A phenylalanine one residue from the C-terminus marks the binding site on the target, a DUF1292 domain-containing protein from Floccifex, of which this sequence may be a single domain. The site also takes in a helix, a strand and nearby loops, and the binder is a 93-residue minibinder. None of these binders has been made or assayed, so every structure and outcome is a computed prediction.

Target sequence: MSSVQIDTYTIIDGTGKPIEVALMDVFEKDGIQYASVSEIIEDEIQDDLYIYRCQNEGMDMTFEEIKSDEEFNEVVKYYMSFYGFD

Starting binder: GSLVLEEFTRDGKSIFARLRDLDSPPSNPRKLLVYVKGNRVALVVKERQKIKREIYEVPDLNDRIVDAIEDAILNAGGMSIEEAIDKLRRIVQ

Predicted complex (target, then binder):
């Protein structure tokens, strides 16, 4: 089995801490693009997922914290629908 | 433990529930989300921008199992989030 290429980024979490993340999924809801990312610690992709708004900028991607708890809750419900929970 | 039920809906064999962990600080509240649909159950811990998911395939997820999950949710008040997850795991595993 060959190695799998996973897009990685350094982002600033909600506490101001820089973290390294692996991009897991990109999806769209109501015209807004979102990404689920997993933290990378000591070269290990963690199980936990973070969900951010995102935008493509050329070959790069930028991430923005979802500030509204209401928006985050609805985005999580939408994301779970891809796993059959609608 | 100090779970409080915030939202519960059931439509046939489908369930969505959200429980708030009152022991978590207000700046970083934890919630337990429970999803039941078809033959799948998801247990999701939400903490601000982060989620941790456990998704179970439950063959022949019948009304008895759905009723047991509902009962566990409705009786989760006052439990820790870990205790409630453990109870739900035992039903779906």
């Amino acid at each position: 089995m060959s190695s799998v290429q996973i897009d990685t980024y350094t982002i600033i979490d909600g506490t101001g801490k820089p973290i390294e993340v692996a991009l897991m999924d990109v999806f769209e809801k109501d015209g807004i693009q979102y990404a689920s990312v997993s933290e990378i610690i000591e070269d290990e992709i963690q199980d936990d997922l973070y969900i951010y708004r995102c935008q493509n900028e050329g070959m790069d991607m930028t991430f923005e914290e979802i500030k509204s708890d209401e928006e985050f809750n609805e985005v999580v419900k939408y994301y779970m629908s891809f796993y059959g929970f609608d | 433990g100090s779970l409080v039920l915030e939202e519960f809906t059931r439509d046939g064999k489908s369930i969505f529930a959200r429980l708030r962990d009152l022991d978590s600080p207000p700046s970083n509240p934890r919630k337990l989300l429970v999803y039941v649909k078809g033959n799948r159950v998801a247990l999701v811990v939400k903490e601000r921008q982060k989620i941790k998911r456990e998704i179970y395939e439950v063959p022949d997820l019948n009304d008895r199992i759905v009723d047991a999950i509902e009962d566990a949710i409705l009786n989760a008040g006052g439990m820790s989030i870990e205790e409630a997850i453990d109870k739900l795991r035992r039903i779906v595993q």

Each mutant is built on, and compared with, the best design so far, called the incumbent.

## Leucine in place of Ala42

Bearing this replacement, the binder is predicted to bind the target far less strongly. Ala42, on the binder's fourth strand, rests against target Phe85, and with leucine no reliable complex emerges. The larger side chain probably takes up room that the target's ring needs.

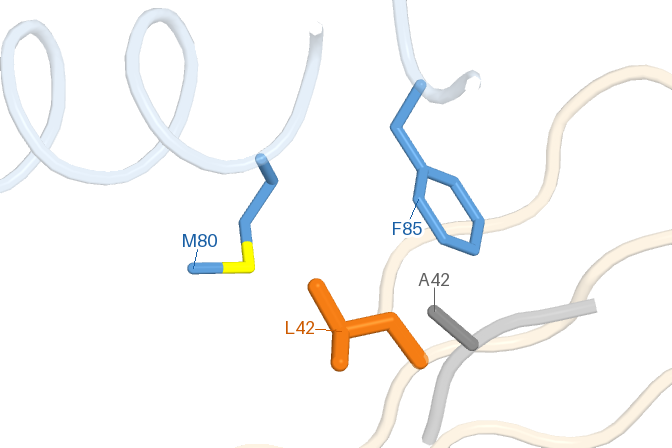
Leucine in place of binder Ala42 near target Met80 and Phe85, with the old side chain gray, the new one orange and target residues blue. In every panel, a dashed line is a polar contact in that particular model; the text follows the consensus of the predictions, so the two can differ.

## Valine in place of Arg40

The binding outlook for this mutant is likely strongly negative. Binder Arg40, also on the fourth strand, hydrogen-bonds to the backbone of target Tyr83 and lies against Phe85. Valine is short and has no side-chain donor, which may explain why the mutant finds no dependable placement.

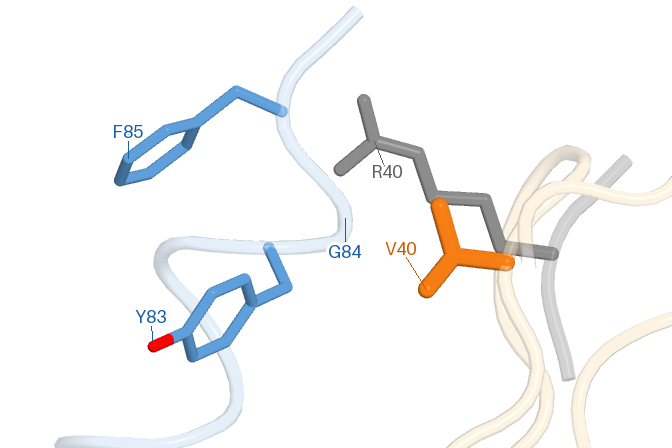
Valine in place of binder Arg40, with target Tyr83, Gly84 and Phe85.

## Methionine in place of Ile51

As far as predicted binding goes, this replacement is about neutral, and it is not retained. Binder Ile51, on the fifth strand, makes a backbone hydrogen bond with target Leu49 and nestles against Leu49, Phe72 and Val76. Methionine keeps the bond but trades Phe72 for Tyr79, while binder Lys46 gains contact with target Val76. A flexible, nonpolar chain seems able to fill this patch in another way.

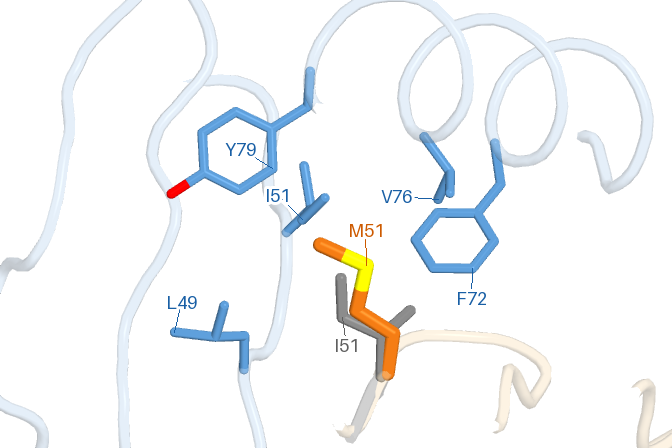
Methionine in place of binder Ile51, with target Leu49, Ile51, Phe72, Val76 and Tyr79.

## Threonine in place of Arg40

In silico, this mutant's affinity declines steeply relative to the incumbent, and its position on the target becomes uncertain. Threonine can donate a hydrogen bond, but it is uncharged and probably too short to reach the target's Tyr83 backbone as arginine does.

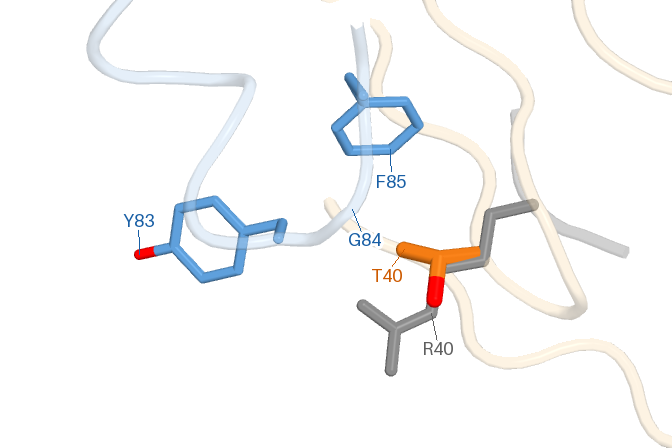
Threonine in place of binder Arg40, beside target Tyr83, Gly84 and Phe85.

## Leucine in place of Ile51

This mutant, set against the incumbent, is predicted to be a much weaker binder. Isoleucine's fit against target Leu49, Phe72 and Val76 gives way to no credible arrangement. Leucine is just as large and nonpolar, so shape is the likely cause: its fork lies farther from the backbone and may clash where unbranched methionine can adjust.

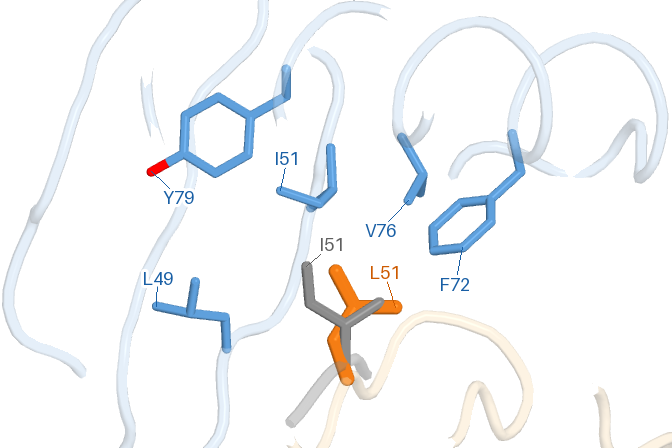
Leucine in place of binder Ile51, among target Leu49, Phe72, Val76 and Tyr79.

## Glutamate in place of Arg40

Against the target, this mutant performs far worse than the incumbent in the prediction, with no trustworthy complex. Glutamate cannot donate arginine's hydrogen bond to the Tyr83 backbone. It also brings negative charge toward the target's acidic end, where Asp86 probably repels it.

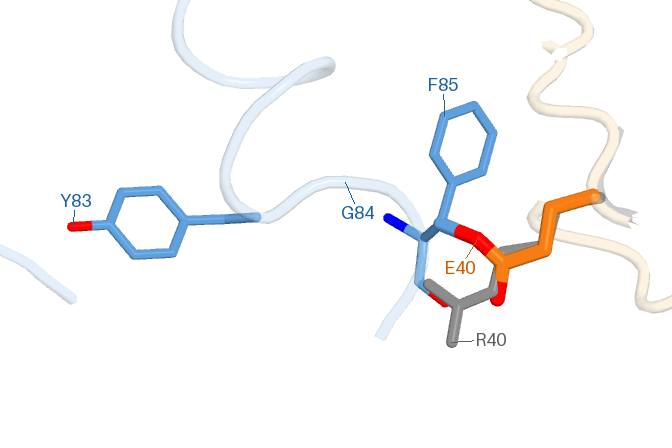
Glutamate in place of binder Arg40, near target Tyr83, Gly84 and Phe85.

## Proline in place of Val41

With this replacement, the binder is expected to bind much less strongly. Binder Val41 only grazes target Phe85, so lost contact hardly explains the mutant's failure to dock reliably. Proline lacks a backbone amide hydrogen and probably distorts the fourth strand, which carries Arg40 and Ala42.

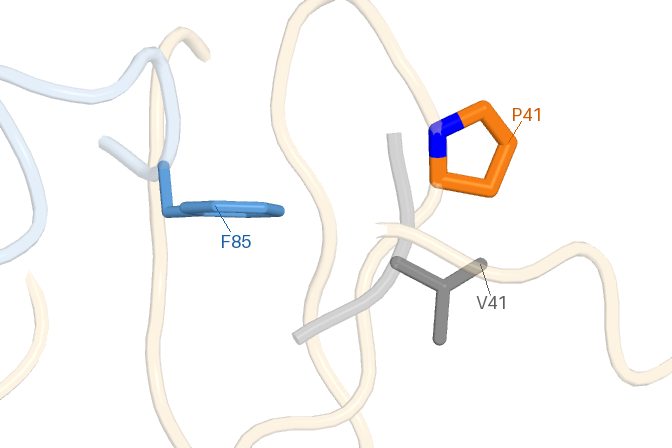
Proline in place of binder Val41, with the mutant overlaid on the earlier design's pose next to target Phe85.

## Tryptophan in place of Arg40

The computed outlook for binding is sharply negative, and no well-defined complex forms. An indole could in principle stack on target Phe85 and donate a hydrogen bond. Being rigid, bulky and neutral, however, it seems unable to reproduce arginine's path along that ring to the Tyr83 backbone.

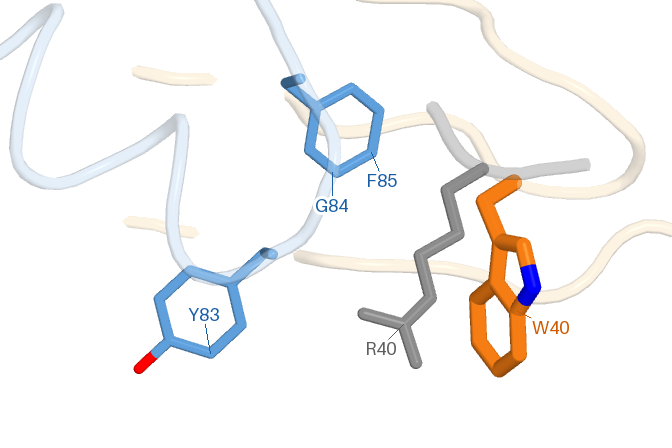
Tryptophan in place of binder Arg40, with target Tyr83, Gly84 and Phe85.

## Tyrosine in place of Arg40

For modelled binding, this replacement is highly detrimental, leaving the binder without a convincing placement. Like tryptophan, tyrosine offers a ring and a donor in exchange for arginine's contacts with target Tyr83 and Phe85. The result suggests that these features do not make up for lost flexibility and positive charge.

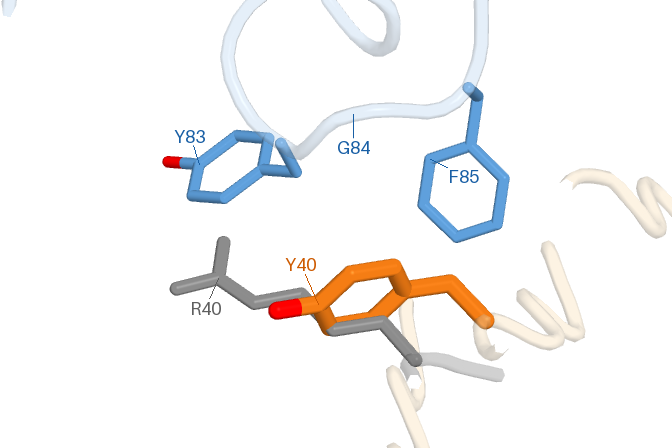
Tyrosine in place of binder Arg40, beside target Tyr83, Gly84 and Phe85.

## Asparagine in place of Tyr35

In silico, affinity falls far below the incumbent's. Tyr35, on the binder's third strand, covers target Met80 and Phe85, whereas the mutant yields no reliable complex. Small, polar asparagine presumably leaves these hydrophobic side chains without a partner.

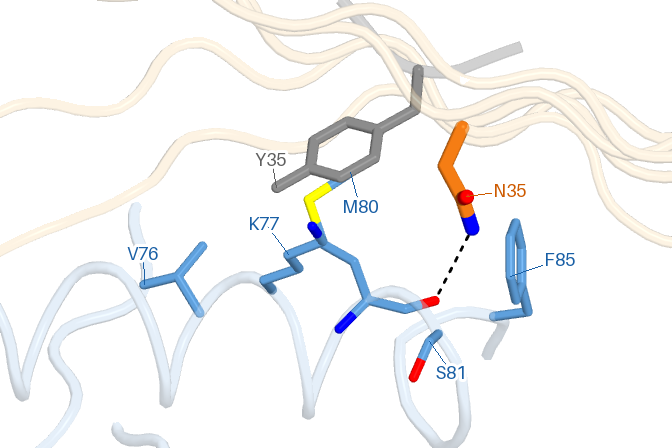
Asparagine in place of binder Tyr35, near target Val76, Lys77, Met80 and Phe85.

## Phenylalanine in place of Tyr35

Set against the incumbent, this mutant is a stronger predicted binder, and it becomes the new incumbent. The ring still covers target Met80 and Phe85 and now also meets Lys77, while binder Gln49 gains contact with target Tyr52. Together with the asparagine result, this suggests that the ring is what matters, and that it sits more comfortably on this nonpolar surface without a hydroxyl. Phe35 is carried forward.

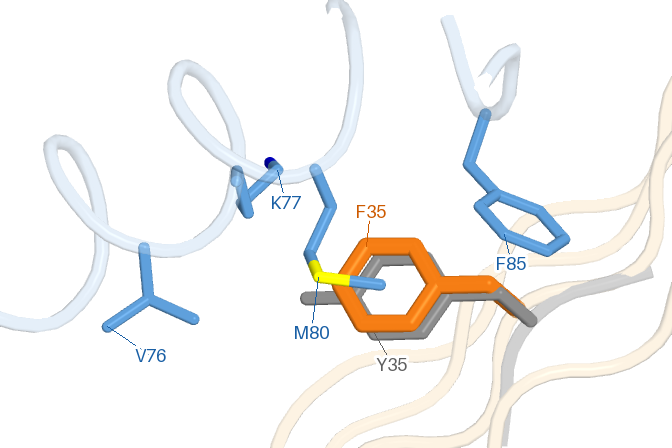
Phenylalanine in place of binder Tyr35, with target Val76, Lys77, Met80 and Phe85.

## Valine in place of Arg48

Against the target, this mutant is predicted to perform worse than the incumbent. In the incumbent, Arg48 reaches from a binder loop to target Gly14, but valine makes no lasting contact. Binder Lys46 exchanges its salt bridge with target Asp69 for a hydrogen bond to Asn73, and binder Ile51 gains contact with target Val76. Binder Phe16 and Gln49 part from target Lys77 and Tyr52, respectively. Both this rearrangement and the loss of a positive charge near an acidic target may contribute.

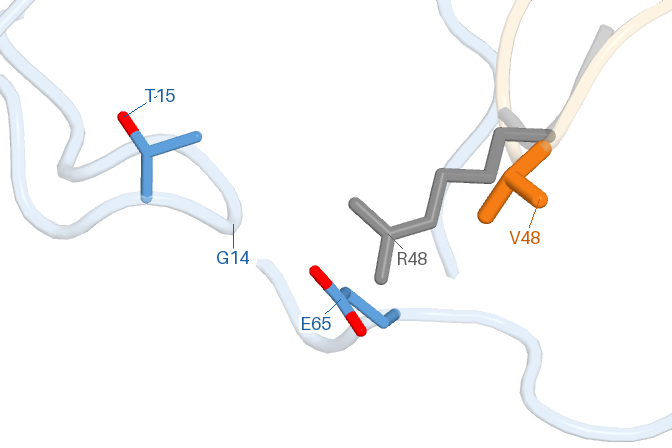
Valine in place of binder Arg48, near target Gly14, Thr15 and Glu65.

## Asparagine in place of Ala42

Bearing this replacement, the binder is computed to bind far less strongly. Alanine's snug contact with target Phe85 gives way to an unresolved placement. Since both polar asparagine and nonpolar leucine fare badly here, size is the likelier obstacle.

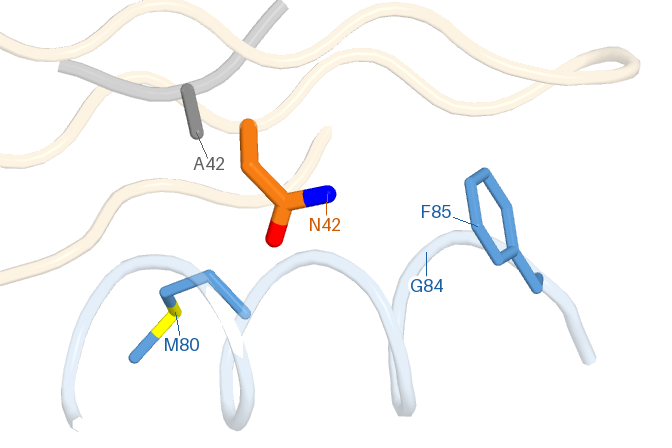
Asparagine in place of binder Ala42, with target Met80, Gly84 and Phe85.

## Histidine in place of Arg18

The binding outlook here is likely negative. In the incumbent, Arg18 extends from the binder's second strand to lie against target Asn73, which histidine only brushes. The shorter reach, and perhaps the lost charge, may account for the decline.

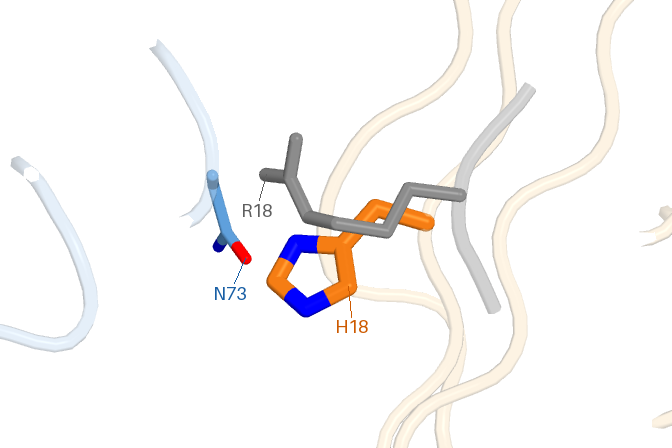
Histidine in place of binder Arg18, beside target Asn73.

## Glutamine in place of Ile51

As far as predicted binding goes, this replacement is severely detrimental, and no dependable complex remains. In the incumbent, binder Ile51 bonds to the backbone of target Leu49 and presses on Leu49 and Phe72. Glutamine resembles the tolerated methionine in length, so burying its polar amide is the probable cost.

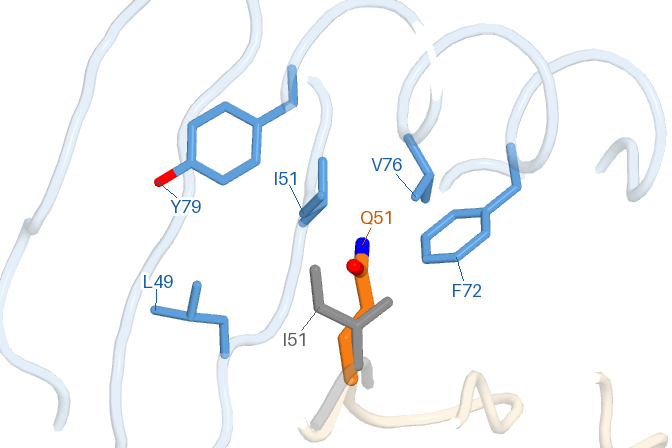
Glutamine in place of binder Ile51, with the mutant overlaid on the earlier design's pose among target Leu49, Phe72, Val76 and Tyr79.

## Isoleucine in place of Val36

In silico, this mutant's affinity is roughly on par with that of the incumbent, which stays. Either side chain at this position on the binder's third strand makes only glancing contact with target Phe85, so the added carbon appears to matter little.

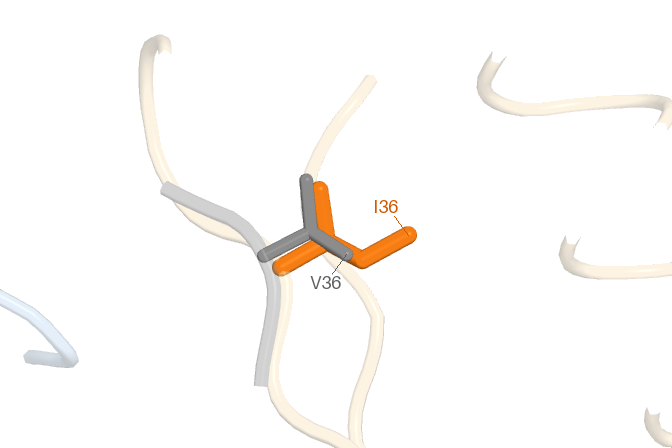
Isoleucine in place of binder Val36, with no target residue near enough to be drawn.

## Lysine in place of Arg40

Compared with the incumbent, this mutant is predicted to be an about equivalent binder, and arginine is kept. Lysine preserves both the hydrogen bond to the target's Tyr83 backbone and the contact with Phe85. Alone among the replacements tried here, it shares arginine's long, flexible chain and positive tip, which points to that combination as the requirement.

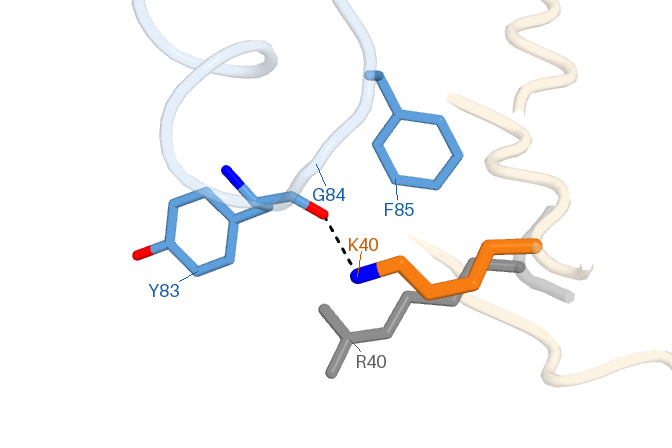
Lysine in place of binder Arg40, with target Tyr83, Gly84 and Phe85.

## Proline in place of Gln49

Against the target, this mutant is predicted to perform better than the incumbent, and it takes over. Gln49, in the binder loop before the fifth strand, touches target Tyr52, Glu65, Ile66 and Phe72 and hydrogen-bonds to the backbones of target Ile51 and Ile66. Proline keeps only the Ile51 backbone bond and the Tyr52 contact. However, binder Arg48 now hydrogen-bonds to the backbones of target Ile66 and Lys67, and binder Pro29 meets target Asp69. Proline probably stiffens the loop in a shape that positions its neighbor well.

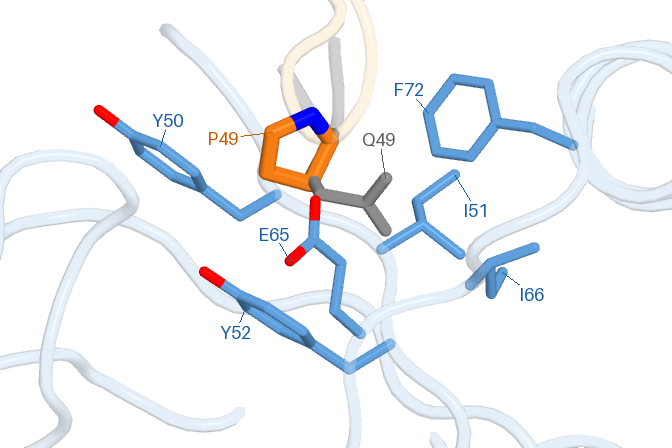
Proline in place of binder Gln49, with target Tyr50, Ile51, Tyr52, Glu65, Ile66 and Phe72.

## What the predictions favor

The best design carries phenylalanine in place of Tyr35 and proline in place of Gln49. It is predicted to bind far better than the starting binder, with a confidently modelled interface.

Final binder: GSLVLEEFTRDGKSIFARLRDLDSPPSNPRKLLVFVKGNRVALVVKERPKIKREIYEVPDLNDRIVDAIEDAILNAGGMSIEEAIDKLRRIVQ

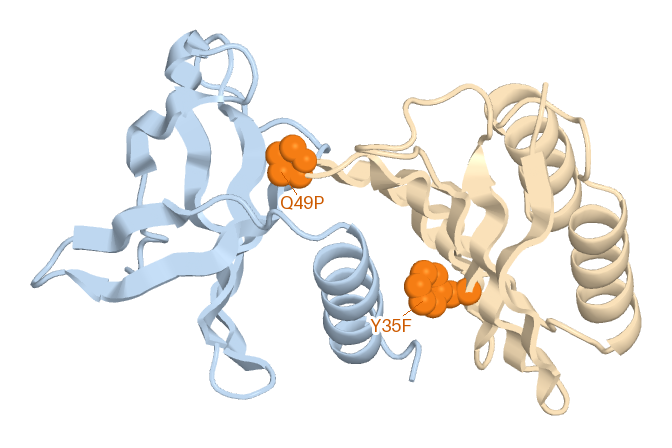
The whole final complex, with the target pale blue, the binder pale orange and the side chains that differ from the start as orange spheres.

Around target Met80, Tyr83 and Phe85, the predictions favor a nonpolar aromatic ring at binder position 35, a small side chain such as alanine at 42, and arginine or lysine at 40. They disfavor a small polar residue at 35, added bulk at 42, short, acidic or aromatic residues at 40, and proline within the strand at 41. Position 36 accepts valine or isoleucine.

At the target's strand, the models favor backbone pairing through binder positions 49 and 51. Proline suits the loop at 49, while 51 needs a nonpolar side chain that fits against target Leu49, Phe72 and Val76: isoleucine or methionine, but not leucine or glutamine.

Around the edges, arginine is preferred to histidine at binder position 18 and to valine at 48. In the final model, binder Lys31, Lys46 and Arg48 form salt bridges with target Asp69, binder Lys37 with target Asp86, and binder Lys50 with target Asp48, although the lysines' individual contributions are untested. Overall, the predictions favor a closely fitted hydrophobic center bordered by long, positively charged side chains.